Sequence changes in a minibinder against the flagellar protein FliS

The target is the flagellar protein FliS from a Marinimicrobia bacterium; proteins of this family are export chaperones for flagellin. The binder is a minibinder of 63 residues.

Target sequence: MWNNYMQRESEKTNPYLVQKILTASSEQLVAYIYDAAIISCARKEKVKASQAVQELINSLNFDSDKNIAVKFFQLYHYILDQINSENFNRARELLNELRETWNKAMKIT
Starting binder sequence: MKKLEFTKEEKELIEKYGIRFPYGDEDEMEEIEKKLSGEEKKIYDKVMDKMFDFDIEYLKAMQ

Computed backbone of the complex, before any changes:
Amino acid sequence: MWNNYMQRESEKTNPYLVQKILTASSEQLVAYIYDAAIISCARKEKVKASQAVQELINSLNFDSDKNIAVKFFQLYHYILDQINSENFNRARELLNELRETWNKAMKIT
Amino acid sequence: MKKLEFTKEEKELIEKYGIRFPYGDEDEMEEIEKKLSGEEKKIYDKVMDKMFDFDIEYLKAMQ
């Protein structure tokens, strides 16, 4: 019990938690930003939701798979329009679908 | 990069509700938010702000 408690505290508040992110692949980092965008939409935080989606756009690699990158680009801009119109439920739906598609395509569990 | 640090009150909230980093799933977070008092909501907002800023900063650094 004490060891589990101490490990959990370390994981939440110190370099151990940061190490989990620092060792993530680029694809896993994108998945984390999906979560940030979804949570920001759920909290109705328009500026943060837009910022997270803009970072998703910035992360696109058009060199490796242009057709997929173009489709994500178009969907992200539509999602930005929904966020700007404060259609947070629609934005959340689309972000969740894209996260599932991303996780499946990149074999993220 | 900024170090991710939480105050005593923030750490207590994280432990009380089992708030995960980078994030729990959306359903988990929604259930936590339903349970927050008004005062706990203020602390929770700060925790979420810190987590968000850290994630964004790290993605930018990994370009």

The site lies on helices of the target. Its middle is greasy, with L17, V18, I21, L22, L29, I33, I38 and I39, and it is bordered by charged and polar residues, among them R43, K48, E55 and R92. In the starting design, the binder's loop residues L4, F21, P22 and Y23 cover one part of this surface. Helix 2 of the binder brings E26 to the target's R92 and E33 to R43, while helix 3 lays F52, F54, Y58 and L59 along the greasy groove and points D45 at R43 and D49 at K48. All structures and binding outcomes described here are computational estimates derived from predicted interfaces; none has been measured. Each step is compared with the incumbent, the best design up to that point.

The first step combines D55Q, on helix 3, with Q63R, at the C-terminal end. The pair is predicted to bind far better than the starting design and becomes the incumbent. D55 touches the target's I21 and I33 only marginally, whereas Q55 packs on I21 and its side chain hydrogen-bonds to the backbone of Y32. R63 forms a salt bridge with the target's E55, which Q63 only grazes. Probably an uncharged polar side chain suits the greasy surroundings of position 55 better than a carboxylate, though the two substitutions are not separated.

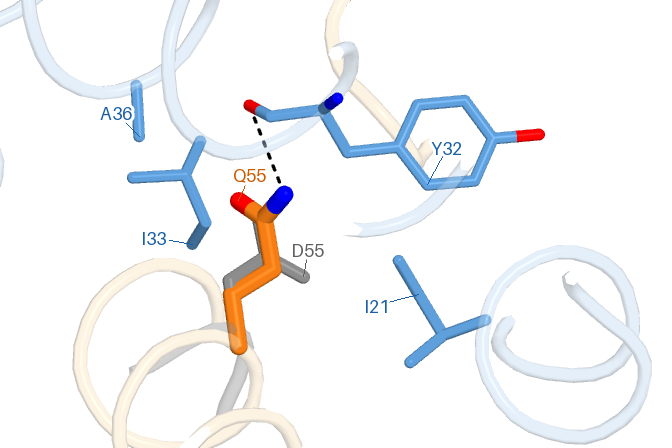
Close-up of D55Q, with the old side chain in gray, the new one in orange and target residues I21, Y32, I33 and A36 in blue. Only one of the repeated predictions is pictured each time, with dashes for its possible hydrogen bonds; the description keeps to bonds found in a majority of the models.

The next step, L4Y+D49N, is expected to reduce affinity, so the incumbent stays. In the N-terminal loop, L4 packs on the target's V18, but Y4 makes only slight contact with N14. On helix 3, D49 pairs with the target's K48 despite lying near the like-charged E45; N49 keeps a hydrogen bond to K48 but loses the charge. One reading is that a small greasy side chain suits V18 better than a larger, partly polar one.

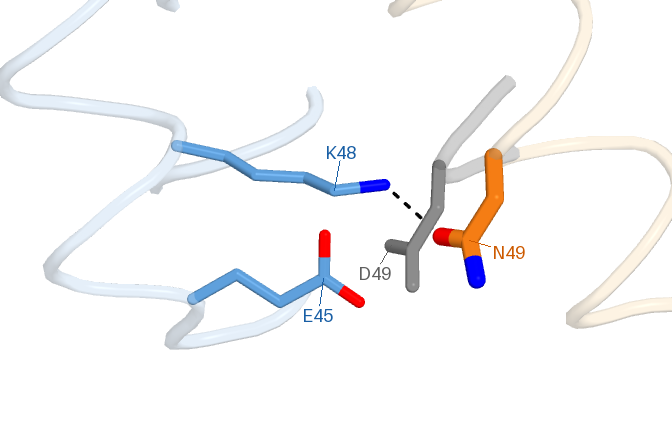
Close-up of D49N with target residues E45 and K48.

D49E+F52L follows, and it is inferior by a wide margin according to the score; the incumbent is kept. Both positions are on helix 3, where D49 pairs with the target's K48 and F52 packs against A36, K48, Q51 and A52. The model of the double variant is not reliable enough to read new contacts from, so the cause remains open.

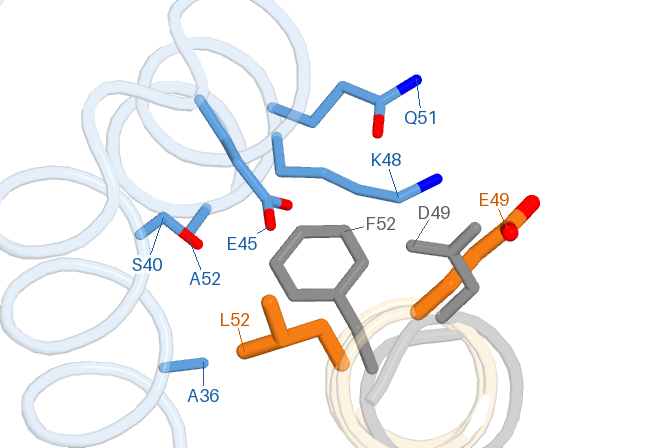
Close-up of F52L and D49E with target residues A36, S40, E45, K48, Q51 and A52.

In E15Q+F52L, the predicted effect is again strongly negative, and the incumbent is retained. Residue 15, on helix 1, has no lasting contact with the target in either form. L52 still packs on the target's A36 and K48 and reaches I39, but it gives up Q51 and A52. The binder's F6 also leaves L17, and Y23 leaves D35 and A36. The smaller, non-aromatic leucine probably fills this patch less well than phenylalanine.

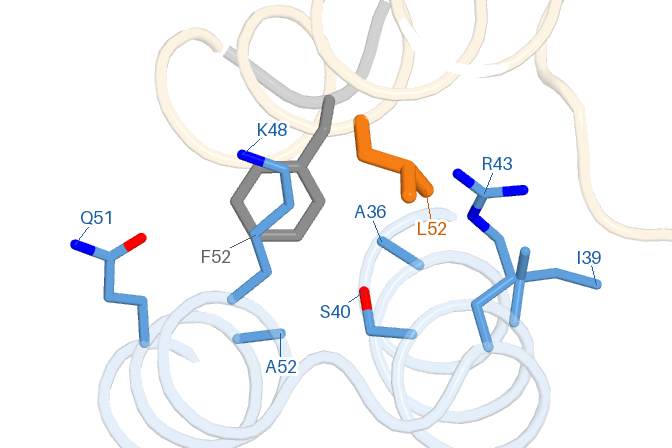
Close-up of F52L with target residues A36, I39, S40, R43, K48, Q51 and A52.

D27K+L59F is a predicted gain, and the new incumbent carries both substitutions. Position 27, on helix 2, shows no settled contact before or after. On helix 3, L59 packs on the target's L29, I33 and E55; F59 keeps these and adds V30 and S59. The larger aromatic ring plausibly covers more of the groove, although the contribution of K27 cannot be excluded.

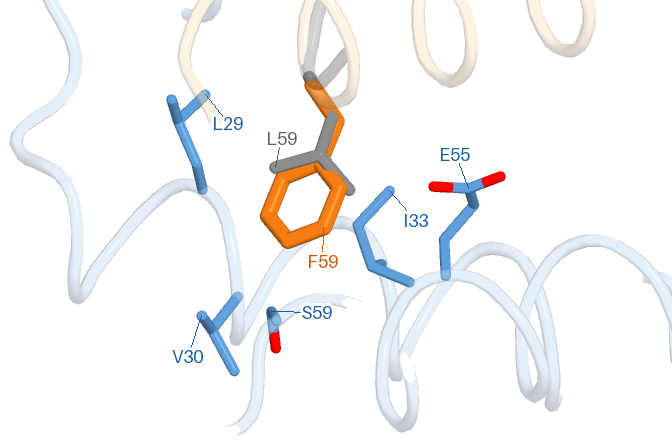
Close-up of L59F with target residues L29, V30, I33, E55 and S59.

P22F+Y23F changes neighbouring loop residues and is predicted to bind far worse than the incumbent, which stands. P22 packs on the target's K20, I21 and Y32, and Y23 on D35, A36 and I39. In the variant, F22 packs on L17 and F23 on L17, K20 and Y32, while the binder's F21 loses V18 and I21. The added bulk at position 22 may push the loop out of place; the step does not show which substitution matters more.

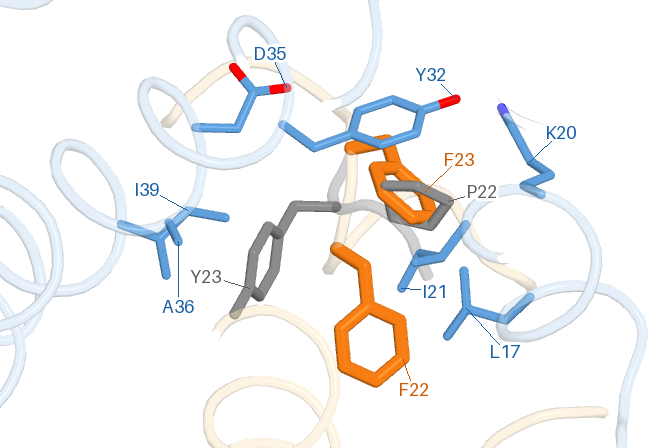
Close-up of Y23F and P22F with target residues L17, K20, I21, Y32, D35, A36 and I39.

With F59E+R63Q, the score is practically unchanged, and the incumbent is not replaced. E59 still packs on the target's L29 and I33 but loses V30, E55 and S59. R63 packs on S59, while Q63 only skims N58 and S59. A charged side chain on a greasy surface would be expected to cost affinity, and the contacts do not explain why no net loss is predicted.

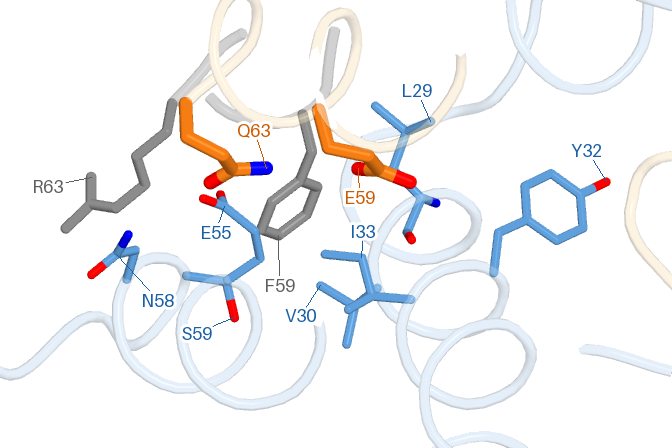
Close-up of F59E and R63Q with target residues L29, V30, Y32, I33, E55, N58 and S59.

R20P+K60E likewise leaves predicted affinity about level, and the incumbent remains. R20, in the loop after helix 1, has only a fleeting contact with the target's L17, and P20 has none that lasts. On helix 3, K60 packs on the target's E55; E60 still does so, now with like charges close together. The binder's E30 also loses its salt bridge with R92. Position 60 may lie near enough to the edge for the unfavourable charge to matter little.

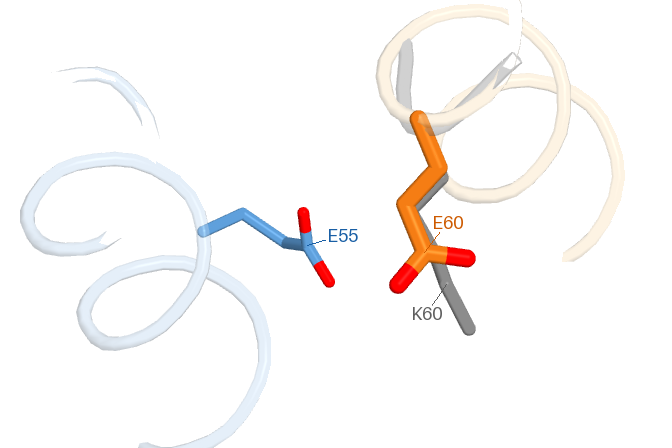
Close-up of K60E with target residue E55.

For E26Q+F52L, a large loss is predicted, and the incumbent is unchanged. On helix 2, E26 packs on the target's I38, forms a salt bridge with R92 and hydrogen-bonds to N96. Q26 keeps the packing and hydrogen-bonds to both R92 and N96, but without a charge to offset the arginine. L52 again trades the target's Q51 and A52 for I39. Both the lost charge and the lost ring could contribute.

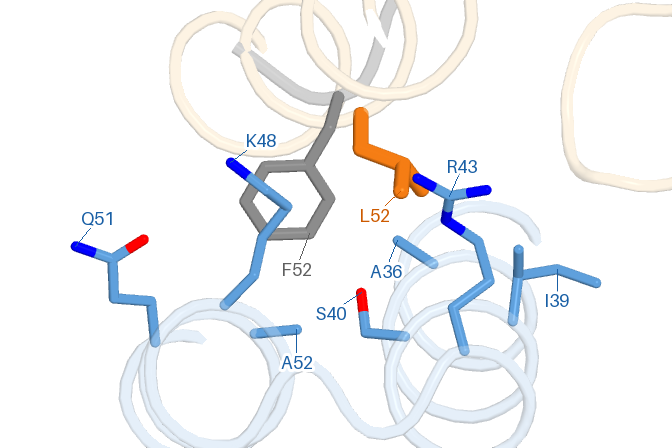
Close-up of F52L with target residues A36, I39, S40, R43, K48, Q51 and A52.

The combination E15L+Q55S is inferior to the incumbent by the score and is set aside. Residue 15 has at most a passing contact with the target's K12 and T13. Q55 packs on Y32 and I33 and its side chain hydrogen-bonds to the backbone of Y32; S55 merely brushes I21 and I33. Serine is probably too short to replace glutamine here.

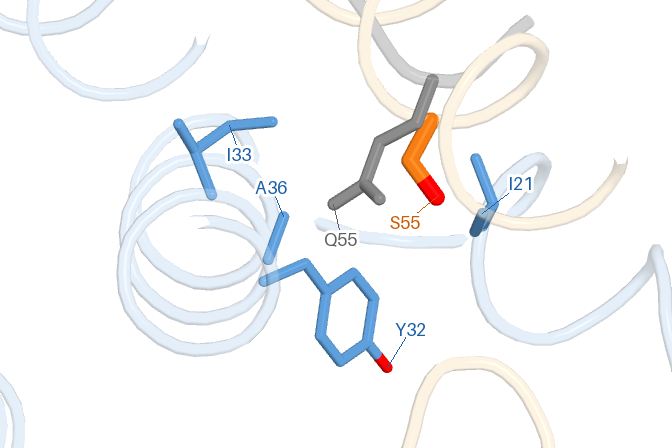
Close-up of Q55S with target residues I21, Y32, I33 and A36.

E26D+R63Q is expected to enhance affinity, and both substitutions pass into the new incumbent. D26 retains the salt bridge with the target's R92 and the packing on I38, adds packing on I39 and gives up the hydrogen bond to N96. Q63 has only a faint contact with S59, where R63 packs. Keeping the negative charge opposite R92 is a plausible common thread with the loss seen for Q26, but the gain cannot be assigned to D26 alone.

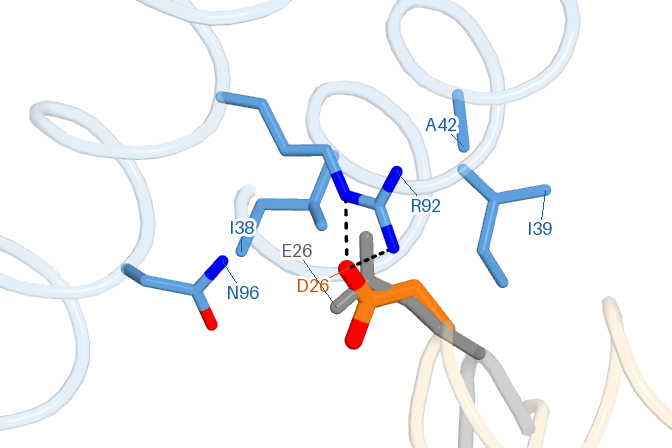
Close-up of E26D with target residues I38, I39, A42, R92 and N96.

P22L+D45E is then predicted to bind much worse, leaving the incumbent in place. L22 gives up the target's K20, I21 and Y32 for Y16 and L17, and the binder's F21 loses V18 and I21. On helix 3, E45 keeps the salt bridge with the target's R43 but comes close to the target's own E45. As with F22, a bulkier side chain at position 22 coincides with a displaced loop, which may account for much of the loss.

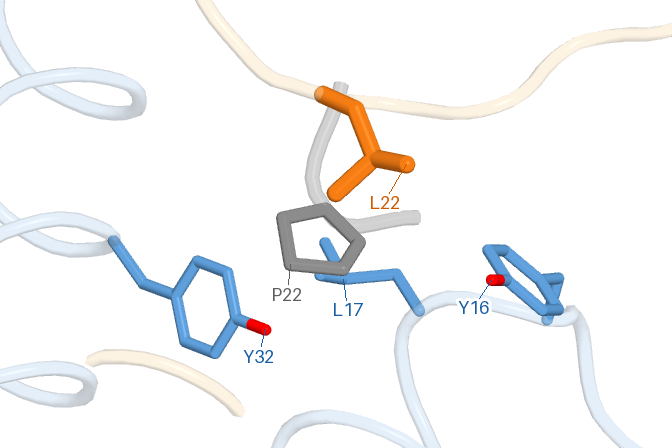
Close-up of P22L, with the old binder laid onto the new pose, and target residues Y16, L17 and Y32.

L4H+E5T is a predicted loss, and the incumbent holds. L4 packs on the target's V18, whereas H4 only touches it lightly; residue 5 has no stable contact in either form. The binder's F21 also leaves L17, P22 leaves I21, and Q55 loses its hydrogen bond to the backbone of Y32. A polar side chain is probably a poor partner for V18.

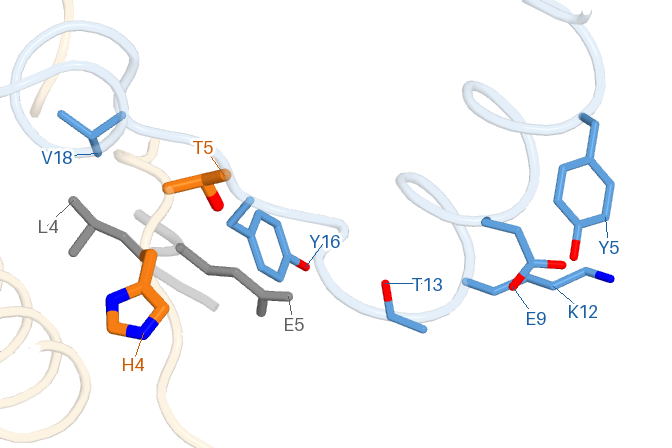
Close-up of L4H and E5T with target residues Y5, E9, K12, T13, Y16 and V18.

K27D+F52W is expected to reduce affinity, and neither substitution is adopted. D27 forms a salt bridge with the target's R92, which K27 only approaches. W52 hydrogen-bonds to S40 and still packs on K48 and Q51, but it loses A36 and A52. Tryptophan may simply be too large for the space phenylalanine occupies, outweighing the new salt bridge.

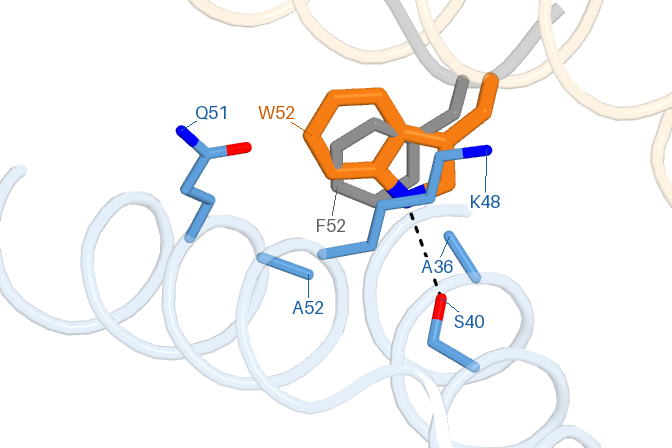
Close-up of F52W with target residues A36, S40, K48, Q51 and A52.

Y23P+G24E, in the loop before helix 2, is superior by the score and becomes the incumbent. P23 keeps packing on the target's I39 but gives up D35 and A36. G24 has no lasting contact, whereas E24 forms a salt bridge with K20, packs on Y32 and makes a hydrogen bond from its backbone to R99. The new charge pairing with K20 probably helps, though the effect of P23 is not isolated.

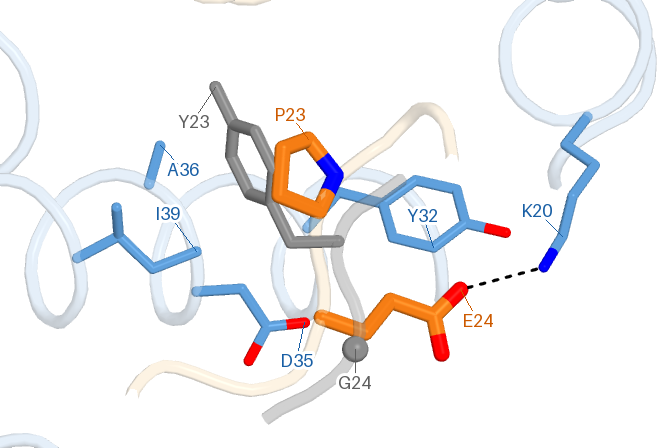
Close-up of Y23P and G24E with target residues K20, Y32, D35, A36 and I39.

I14F+E33G has a strongly negative predicted effect, and the incumbent is kept. On helix 1, I14 has no steady contact, while F14 packs on the target's N14. On helix 2, E33 forms a salt bridge with R43 that G33 cannot make. The binder's F21 also loses V18 and I21. The missing charge opposite R43 is a likely contributor, even though the binder's D49 now pairs with that arginine.

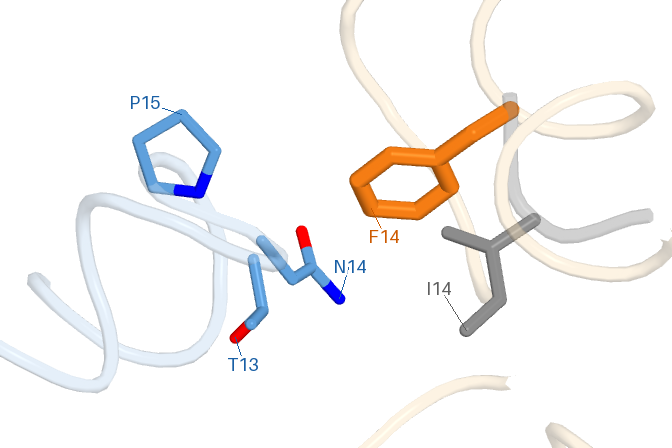
Close-up of I14F with target residues T13, N14 and P15.

F21V+E30A is predicted to bind worse than the incumbent and is not carried forward. F21 packs on the target's L17, V18 and I21; V21 is left with weak contacts to N14, Y16 and L17. On helix 2, E30 packs on A42 and forms a salt bridge with R92, and A30 does neither. Lost aromatic bulk and lost charge are both reasonable explanations.

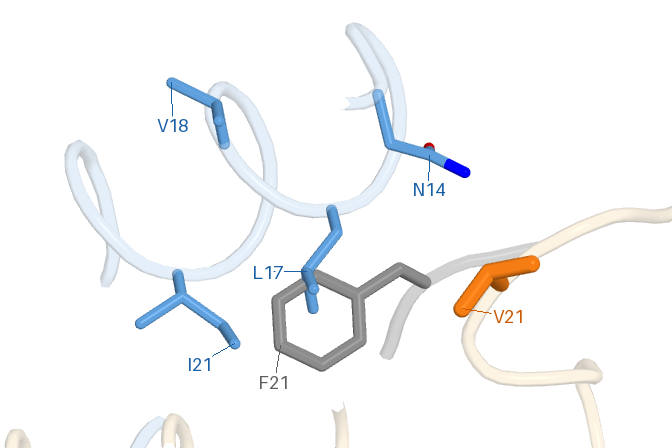
Close-up of F21V with target residues N14, L17, V18 and I21.

The best design overall is therefore the incumbent from Y23P+G24E, which also carries D55Q, D27K, L59F, E26D and R63Q. It is predicted to bind far better than the starting design.

Final binder sequence: MKKLEFTKEEKELIEKYGIRFPPEDDKEMEEIEKKLSGEEKKIYDKVMDKMFDFQIEYFKAMQ

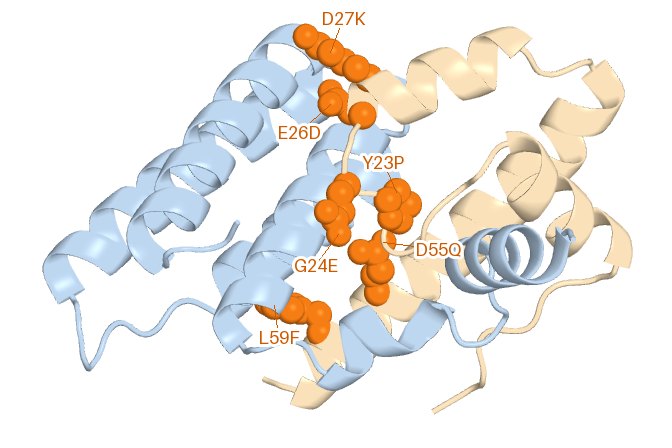
The whole final complex, with the target in pale blue, the binder in pale orange and the side chains that differ from the start as orange spheres.

Taken together, the predictions favor a binder that fills the greasy groove with well-sized side chains and sets acids against the basic residues around it. Position 52 gives the most consistent signal: phenylalanine is favored, leucine scores far worse alongside three different partners, and tryptophan also loses. Leucine at position 4 is favored over tyrosine or histidine against the target's V18, and phenylalanine at 21 is favored over valine against L17, V18 and I21. Proline at 22 is preferable to phenylalanine or leucine, both of which come with a shifted loop. At 55, glutamine is favored over aspartate and serine. At 59, phenylalanine accompanies a gain, but glutamate scores about the same, so this preference is unsettled.

Among the charged positions, an acid at 26 facing R92 looks better than glutamine, and acids at 30 and 33 appear worth keeping opposite R92 and R43. Aspartate at 49 suits K48, while glutamate at 24 adds a pairing with K20. Because these substitutions were tested in pairs, their separate contributions remain uncertain. What the predictions advise against is bulk at position 22, shrinking or enlarging the ring at 52, polar replacements at position 4, and removing acids that face the target's arginines.